# Shaping a minibinder against a DUF3303 protein

The target is a DUF3303 domain-containing protein from Methanobacterium. Its binding site combines a helical surface, where hydrophobic side chains lie among lysines and glutamates, with a neighbouring strand.

Target sequence, which may be a single domain of the protein: MPMYSVHMKHSVESCPMFNKENKIIIKELSSKKDNFARKEGIKVITGVFSPLEHTILYVVEAPAQDAVIRYFKEIGFAFYNKIEIKHVKSMENALERM

Starting minibinder, 82 residues: NNYSPDIGPDGTKRIEFGDYAIEVLKAILIYMDQDYASYTEQLKSGKISKKEAAEARASKAEIKEDRPIIQKKLKQVEAAAQ

This is the structural model for those sequences.
Amino acid sequence: MPMYSVHMKHSVESCPMFNKENKIIIKELSSKKDNFARKEGIKVITGVFSPLEHTILYVVEAPAQDAVIRYFKEIGFAFYNKIEIKHVKSMENALERM
Amino acid sequence: NNYSPDIGPDGTKRIEFGDYAIEVLKAILIYMDQDYASYTEQLKSGKISKKEAAEARASKAEIKEDRPIIQKKLKQVEAAAQ
Repeated sequence: MPMYSVHMKHSVESCPMFNKENKIIIKELSSKKDNFARKEGIKVITGVFSPLEHTILYVVEAPAQDAVIRYFKEIGFAFYNKIEIKHVKSMENALERM
Repeated sequence: NNYSPDIGPDGTKRIEFGDYAIEVLKAILIYMDQDYASYTEQLKSGKISKKEAAEARASKAEIKEDRPIIQKKLKQVEAAAQ
């Protein structure tokens, strides 16, 4: 299954840690994240947040890039982040083919 | 502007935010109403613990505070799109 890196960045003012509207939005939508992942065929490998830089990074497996786009819309992250999606391979797979 | 439609030199894809914000806010209002109704049914059932009942009542109160905030935001976004 294809693998994607999802790079997100938001302003301090839009961050759910400091923005009440976005906190409510993320709280509601993220509570349903497992349903959305199952619906879109997403396997979340990892997700991390840098509080100092206001950046989020996910690595996911998905059937297509459009499924990744829909997932991050459905969980609300696309509402307040600029999002960049890259098609990637694990380093294990990359090193095996060297 | 909520958009960055350009694809970068490495094939990076950016998400567009046009009608997305309206769709998201409408969905949240629906989810809040569904959750509120589910907590109401749990409380009526008598099948939940005292701790669970307190949590359900707190969740209902939180939805009651939050729903107007989301509805106001939805109206703002709808007005800006016209």

On the target, I24, I25, L29 and F79 form the hydrophobic patch, and the strand includes K82 to K86. All structures and binding effects here are predictions from computer-modelled interfaces, not measurements. Each mutant is made from the best design so far, called the reference, and compared with it. The starting design is the first reference.

## 1. Y20R

Is Y20R a gain, a loss or neutral for binding? A predicted loss.

In the binder's first helix, Y20 rests against target K73, A78 and F79 and hydrogen-bonds to the backbones of K73 and F79. Arginine only grazes F79, the binder shifts, and its K13 leaves target I69. A flexible, charged chain seems a poor substitute for the ring and its hydroxyl, and tyrosine stays.

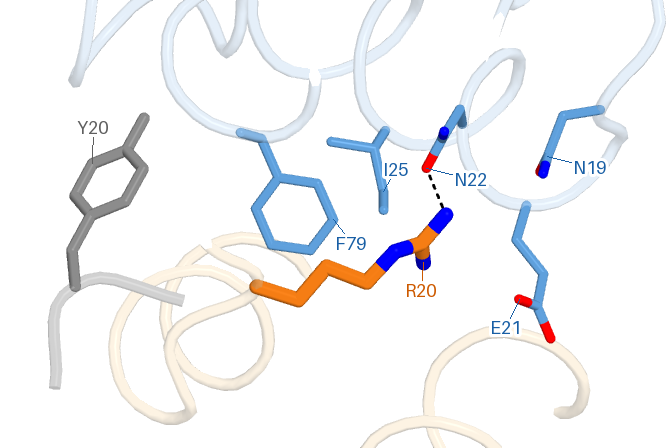
Y20R near target E21, I25 and F79, with the old binder overlaid on the new pose, the old side chain gray, the new one orange and target residues blue. Here and below, any dashes link polar atoms that lie close in one sampled model; the text counts only contacts that most of the models share.

## 2. D66V

Is the D66V mutant predicted to bind more strongly? No, it appears to bind far more weakly.

D66, in the binder's second helix, lies against target I24. With valine, the binder cannot be reliably placed on the target, so there are no new contacts to interpret. A greasy, beta-branched residue may be ill suited to this helical position. The change is dropped.

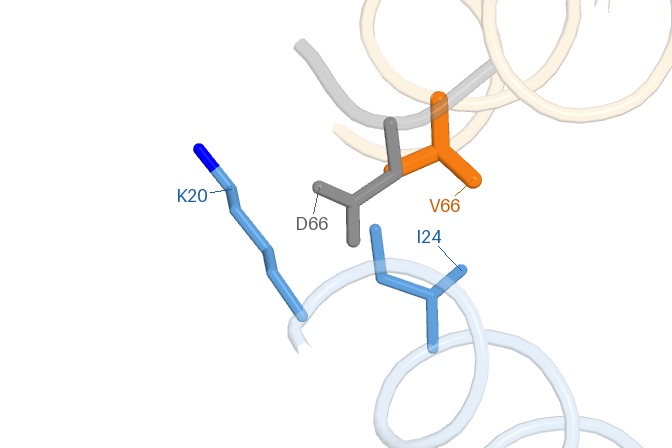
D66V beside target K20 and I24.

## 3. M32E

How would you describe the impact of M32E on binding? Negative, according to the prediction.

M32 in the binder's first helix leans on target E28, and glutamate puts a negative charge beside that acid, where repulsion is likely. Binder T12, I15 and E16 gain contacts along the target's strand, but binder Y20 loses its hold on target K73 and A78. The reference keeps methionine.

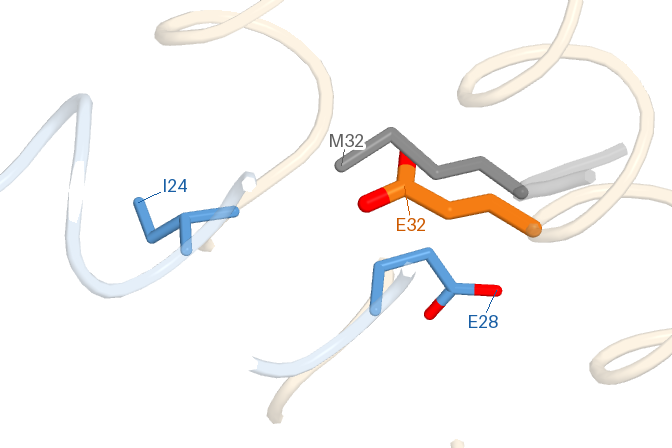
M32E with target I24 and E28.

## 4. D66S

Tighter or looser binding after D66S? Neither, really, in the model.

Serine touches target I24 just as aspartate does, so the charge at binder position 66 looks dispensable. Taken with the valine mutant, this suggests that a small, polar side chain is what suits the position. The reference is unchanged.

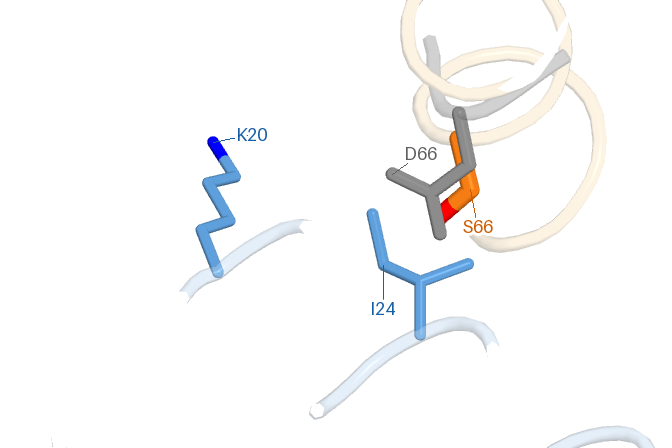
D66S beside target K20 and I24.

## 5. Y3P

Does Y3P count as a gain, a loss or neutral? Neutral for predicted binding.

Y3 sits in a binder loop and only brushes target K82, while proline makes an equally faint contact with target K73. Binder T12 picks up target K86, to no evident benefit. Position 3 appears peripheral, and the change is not kept.

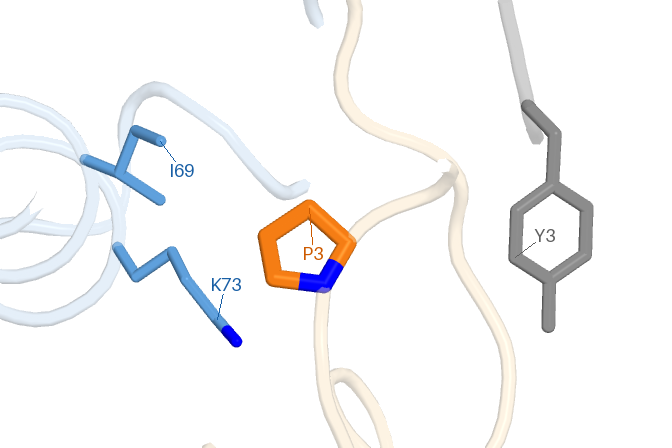
Y3P near target I69 and K73, with the old binder overlaid on the new pose.

## 6. I70E

Should we expect stronger binding from I70E? No, it is predicted to be far weaker.

I70 in the binder's second helix meets target I24, one hydrophobic side chain against another. The glutamate mutant yields no trustworthy arrangement of the complex. A plausible reason is the cost of stripping water from a charge to press it against a nonpolar surface. Isoleucine stays.

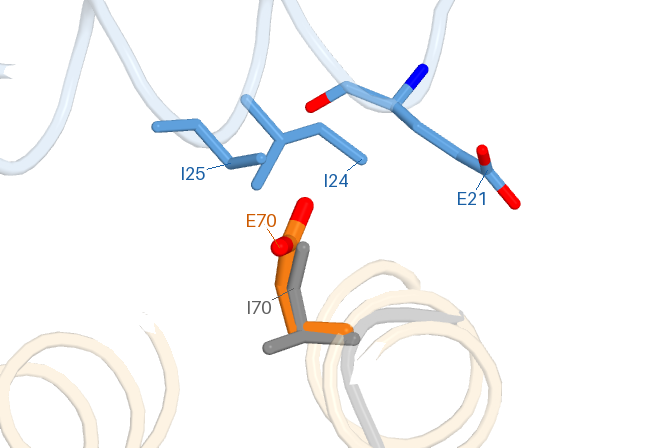
I70E overlaid on the earlier design's pose, with target E21, I24 and I25.

## 7. K73Y

What impact does K73Y have on predicted binding? A negligible one, most likely.

The binder's K73, in its second helix, forms a salt bridge with target E21. Tyrosine gives up the charge pair but still touches E21 and reaches target I25 and F79. The binder shifts, separating its K13 from target I69 and its F17 from target F79. Gains and losses may cancel, and the reference keeps lysine.

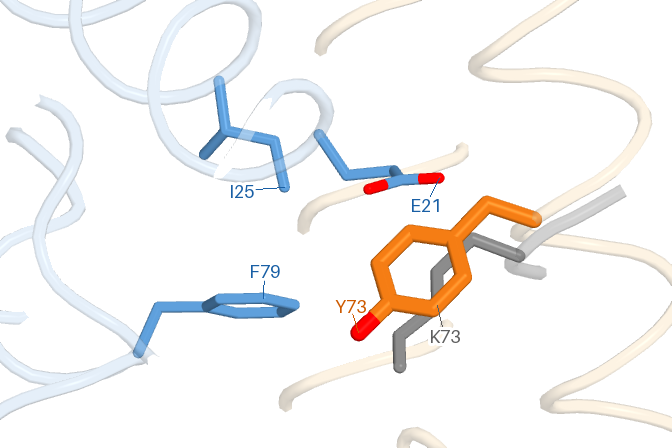
Binder K73Y with target E21, I25 and F79.

## 8. Y31T

Does Y31T tighten or loosen binding? Neither, by the prediction.

Y31 in the binder's first helix spreads across target L29, K32 and F36. The smaller threonine trades that packing for a hydrogen bond to K32, while binder I69 gains a contact with target E21. These may make up for the missing ring. The change is not carried forward.

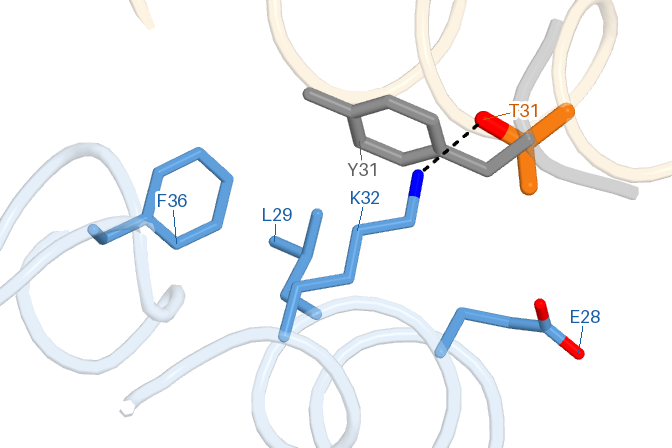
Y31T among target E28, L29, K32 and F36.

## 9. I28R

Gain, loss or neutral for I28R? A large loss in predicted binding.

From the binder's first helix, I28 nestles against target I25, E28 and L29. With arginine, no dependable binding position emerges. Although it could in principle pair with target E28, its length and charge probably fit badly against the two hydrophobic residues. The reference stands.

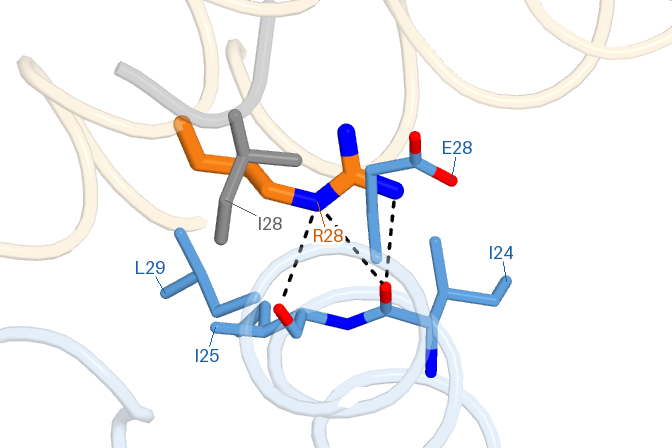
I28R facing target I24, I25, E28 and L29.

## 10. M32A

Is the M32A mutant predicted to hold the target more strongly? No, it appears to bind more weakly.

Alanine scarcely reaches target E28, which the binder's methionine lies against, and binder K13 loses target I69. Together with the glutamate mutant, this suggests that position 32 needs reach without a negative charge. Methionine is retained.

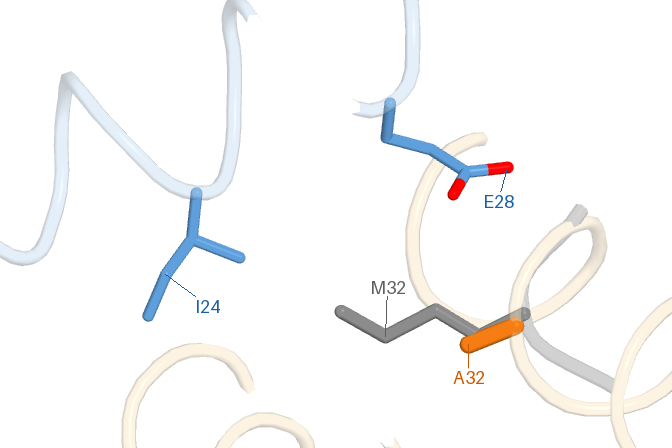
M32A with target I24 and E28.

## 11. V24I

How does V24I affect modelled binding? Positively, most likely.

V24 in the binder's first helix touches target F79. Isoleucine, one carbon larger, keeps that contact and extends to target L29. Fuller packing on the hydrophobic patch seems to outweigh the loss of contact between binder K13 and target I69. This mutant becomes the reference.

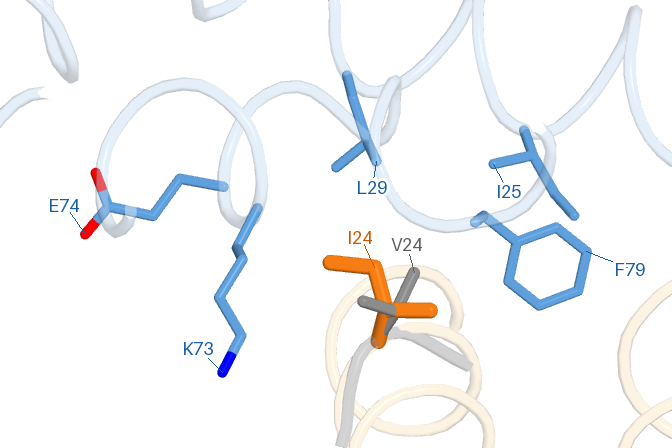
Binder V24I with target I25, L29, K73 and F79.

## 12. D35L

Tighter or looser after D35L? Much looser, the model predicts.

D35 in the binder's first helix forms a salt bridge with target K32, although it also sits near the like charge of target E28. Leucine makes no lasting contact with the target. The binder shifts and gains contacts through its Y3 and I69, but its Y20 loses the hydrogen bond to target F79 and its Y31 leaves target F36. The salt bridge is apparently worth more than the repulsion costs, and aspartate stays.

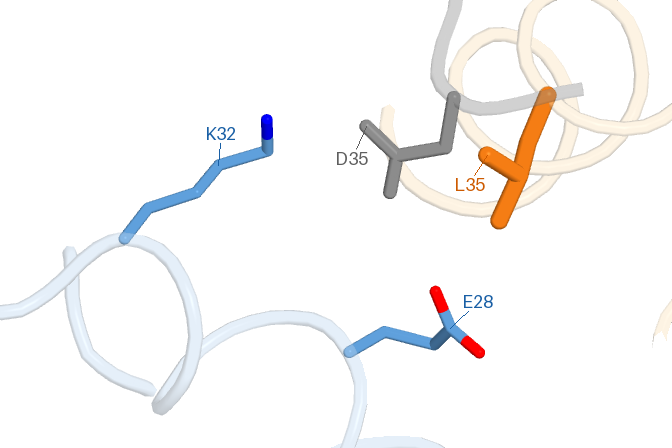
D35L beside target E28 and K32.

## 13. F17P

Would you call F17P a gain, a loss or neutral? A gain in predicted binding.

F17, in the loop between the binder's first strand and first helix, touches target F79. Proline lies against target Y80, N81 and K82 instead, and the binder moves. Its K13 regains target I69 and forms a backbone hydrogen bond with target I85, while its R14 makes a salt bridge with target E84.

In exchange, binder Y20 loses target A78 and its hydrogen bonds to the target backbone. Proline restricts backbone motion, so it may hold the loop in a shape that helps the two strands pair. The new reference carries V24I and F17P.

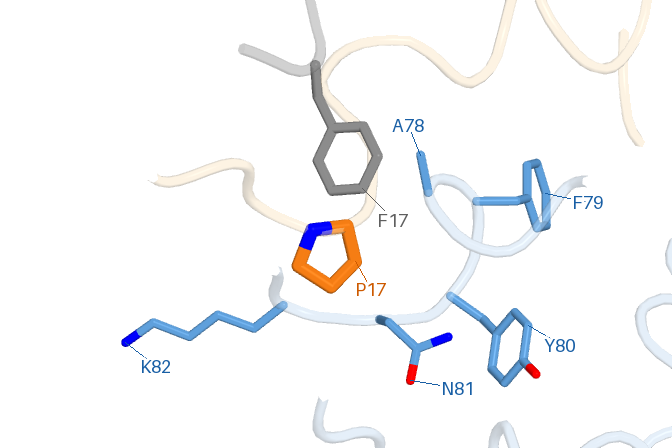
F17P along target F79, Y80, N81 and K82, with the old binder overlaid on the new pose.

## 14. I28V

Is the I28V mutant predicted to bind more strongly? Yes, it appears to.

Valine at binder position 28 meets the same target residues as isoleucine: I25, E28 and L29. The contacts therefore do not explain the gain, though a slightly smaller hydrophobic side chain may sit more comfortably here. I28V joins V24I and F17P in the reference.

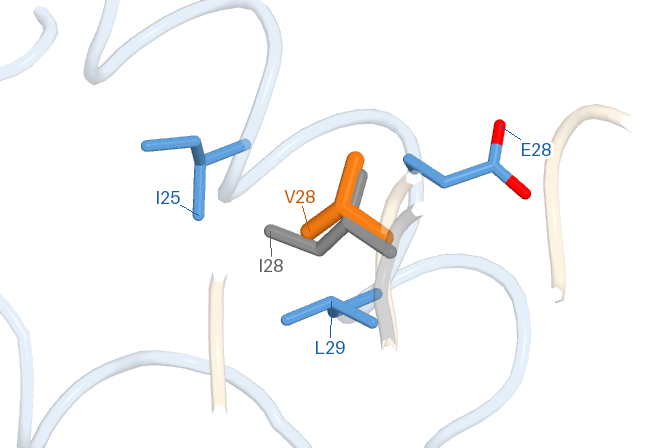
I28V facing target I25, E28 and L29.

## 15. E23Q

How would you describe the predicted effect of E23Q? Negative, most likely.

In the current reference, E23 of the binder's first helix forms a salt bridge with target K73. Glutamine is similar in size but uncharged, and keeps no consistent contact. As the binder shifts, its Y20 recovers its earlier contacts, but its T12 leaves target E84 and K86, and its K13 leaves target Q65. The charge pair may help hold the binder in the position that suits its strand. Glutamate stays.

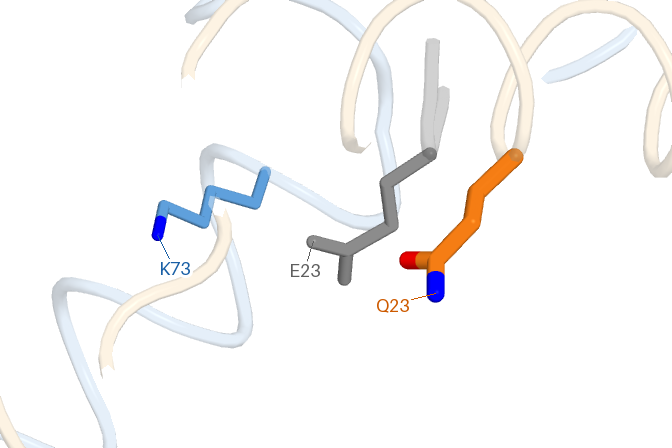
E23Q beside target K73.

## 16. I24F

Is binding tighter or looser with I24F? Far looser, as computed.

The binder's I24 now rests on target A78 and F79. Phenylalanine loses A78 and touches target I25, L29, G76 and F79. That wider reach does not by itself explain the loss, but the rigid ring may be too bulky to sit well between the helices. The reference keeps isoleucine.

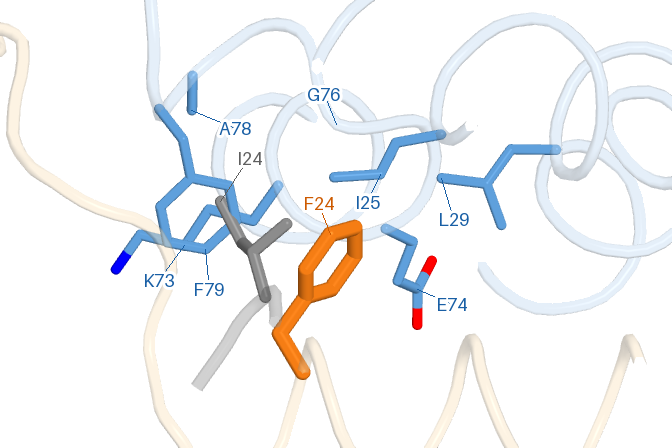
Binder I24F among target I25, L29, G76, A78 and F79.

## 17. I24K

Is I24K a gain, a loss or neutral? A large predicted loss.

Lysine exchanges isoleucine's packing against target A78 and F79 for a hydrogen bond to the backbone of target K73. Binder G18 gains a backbone hydrogen bond with target F79, but binder L25 loses F79, and the salt bridge from binder E23 to target K73 breaks. The new polar bonds probably cannot repay the cost of a charge in this hydrophobic spot. The change is dropped.

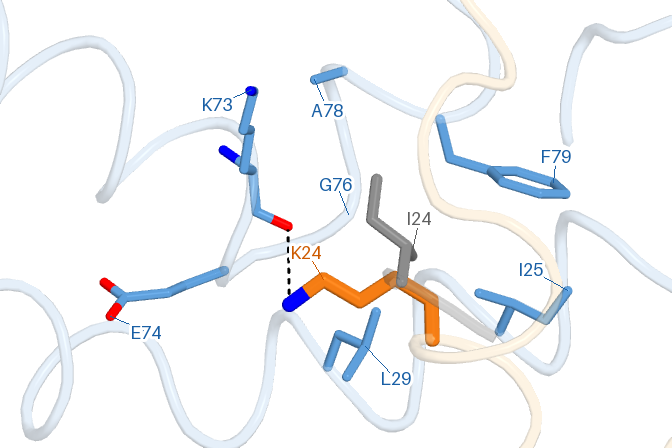
Binder I24K with target K73, A78 and F79.

## 18. D6A

Is D6A expected to strengthen binding? No, it appears comparable.

Neither aspartate nor alanine keeps in contact with the target from this binder loop. The backbone of binder G11 gains a hydrogen bond to target Q65, with no clear effect on the outcome. The reference is unchanged.

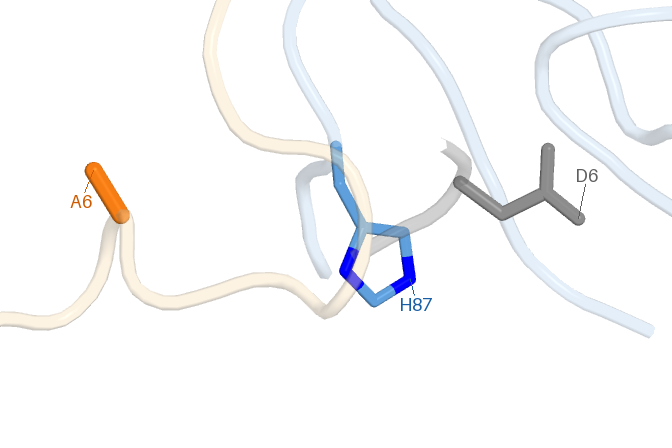
D6A and target H87, with the old binder overlaid on the new pose.

## The resulting design

The best design combines F17P, V24I and I28V, and its predicted binding is far better than that of the start. Its interface is modelled with confidence.

Final sequence: NNYSPDIGPDGTKRIEPGDYAIEILKAVLIYMDQDYASYTEQLKSGKISKKEAAEARASKAEIKEDRPIIQKKLKQVEAAAQ

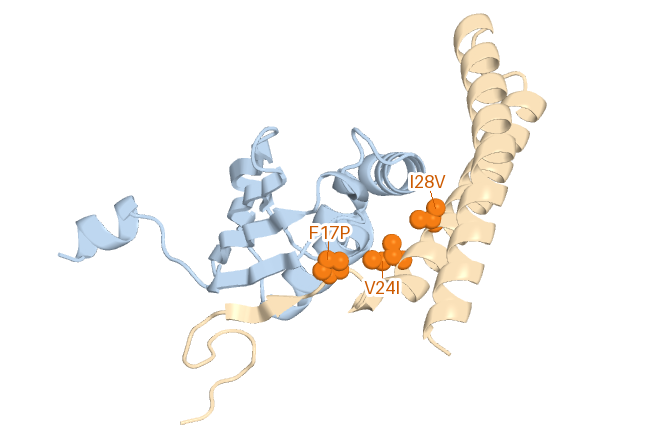
The final complex, with the target pale blue, the binder pale orange and side chains that differ from the start as orange spheres.

## What this target wants from a binder

The predictions favor a closely fitted hydrophobic centre. Binder positions 21, 24, 25 and 28 cover target I25, L29, A78 and F79, while binder I69 and I70 cover target I24. Size matters: isoleucine does best of the residues tried at binder position 24, and valine at 28. Charges at binder positions 24, 28 and 70, and an aromatic ring at 24, all bring large predicted losses.

Around that centre, they favor acids facing the target's lysines, with binder E23 paired to target K73 and binder D35 to target K32. Removing either charge is best avoided. Binder position 32, opposite target E28, prefers the long, neutral methionine to alanine or glutamate, and position 66 accepts aspartate or serine but not valine.

The models also favor proline at binder position 17, accompanied by backbone pairing of binder K13 and I15 with target I85 and I83, and a salt bridge from binder R14 to target E84. Binder positions 3, 6, 31 and 73 each tolerate the one change tried, so they appear to offer more freedom than the hydrophobic centre or the acids at 23 and 35.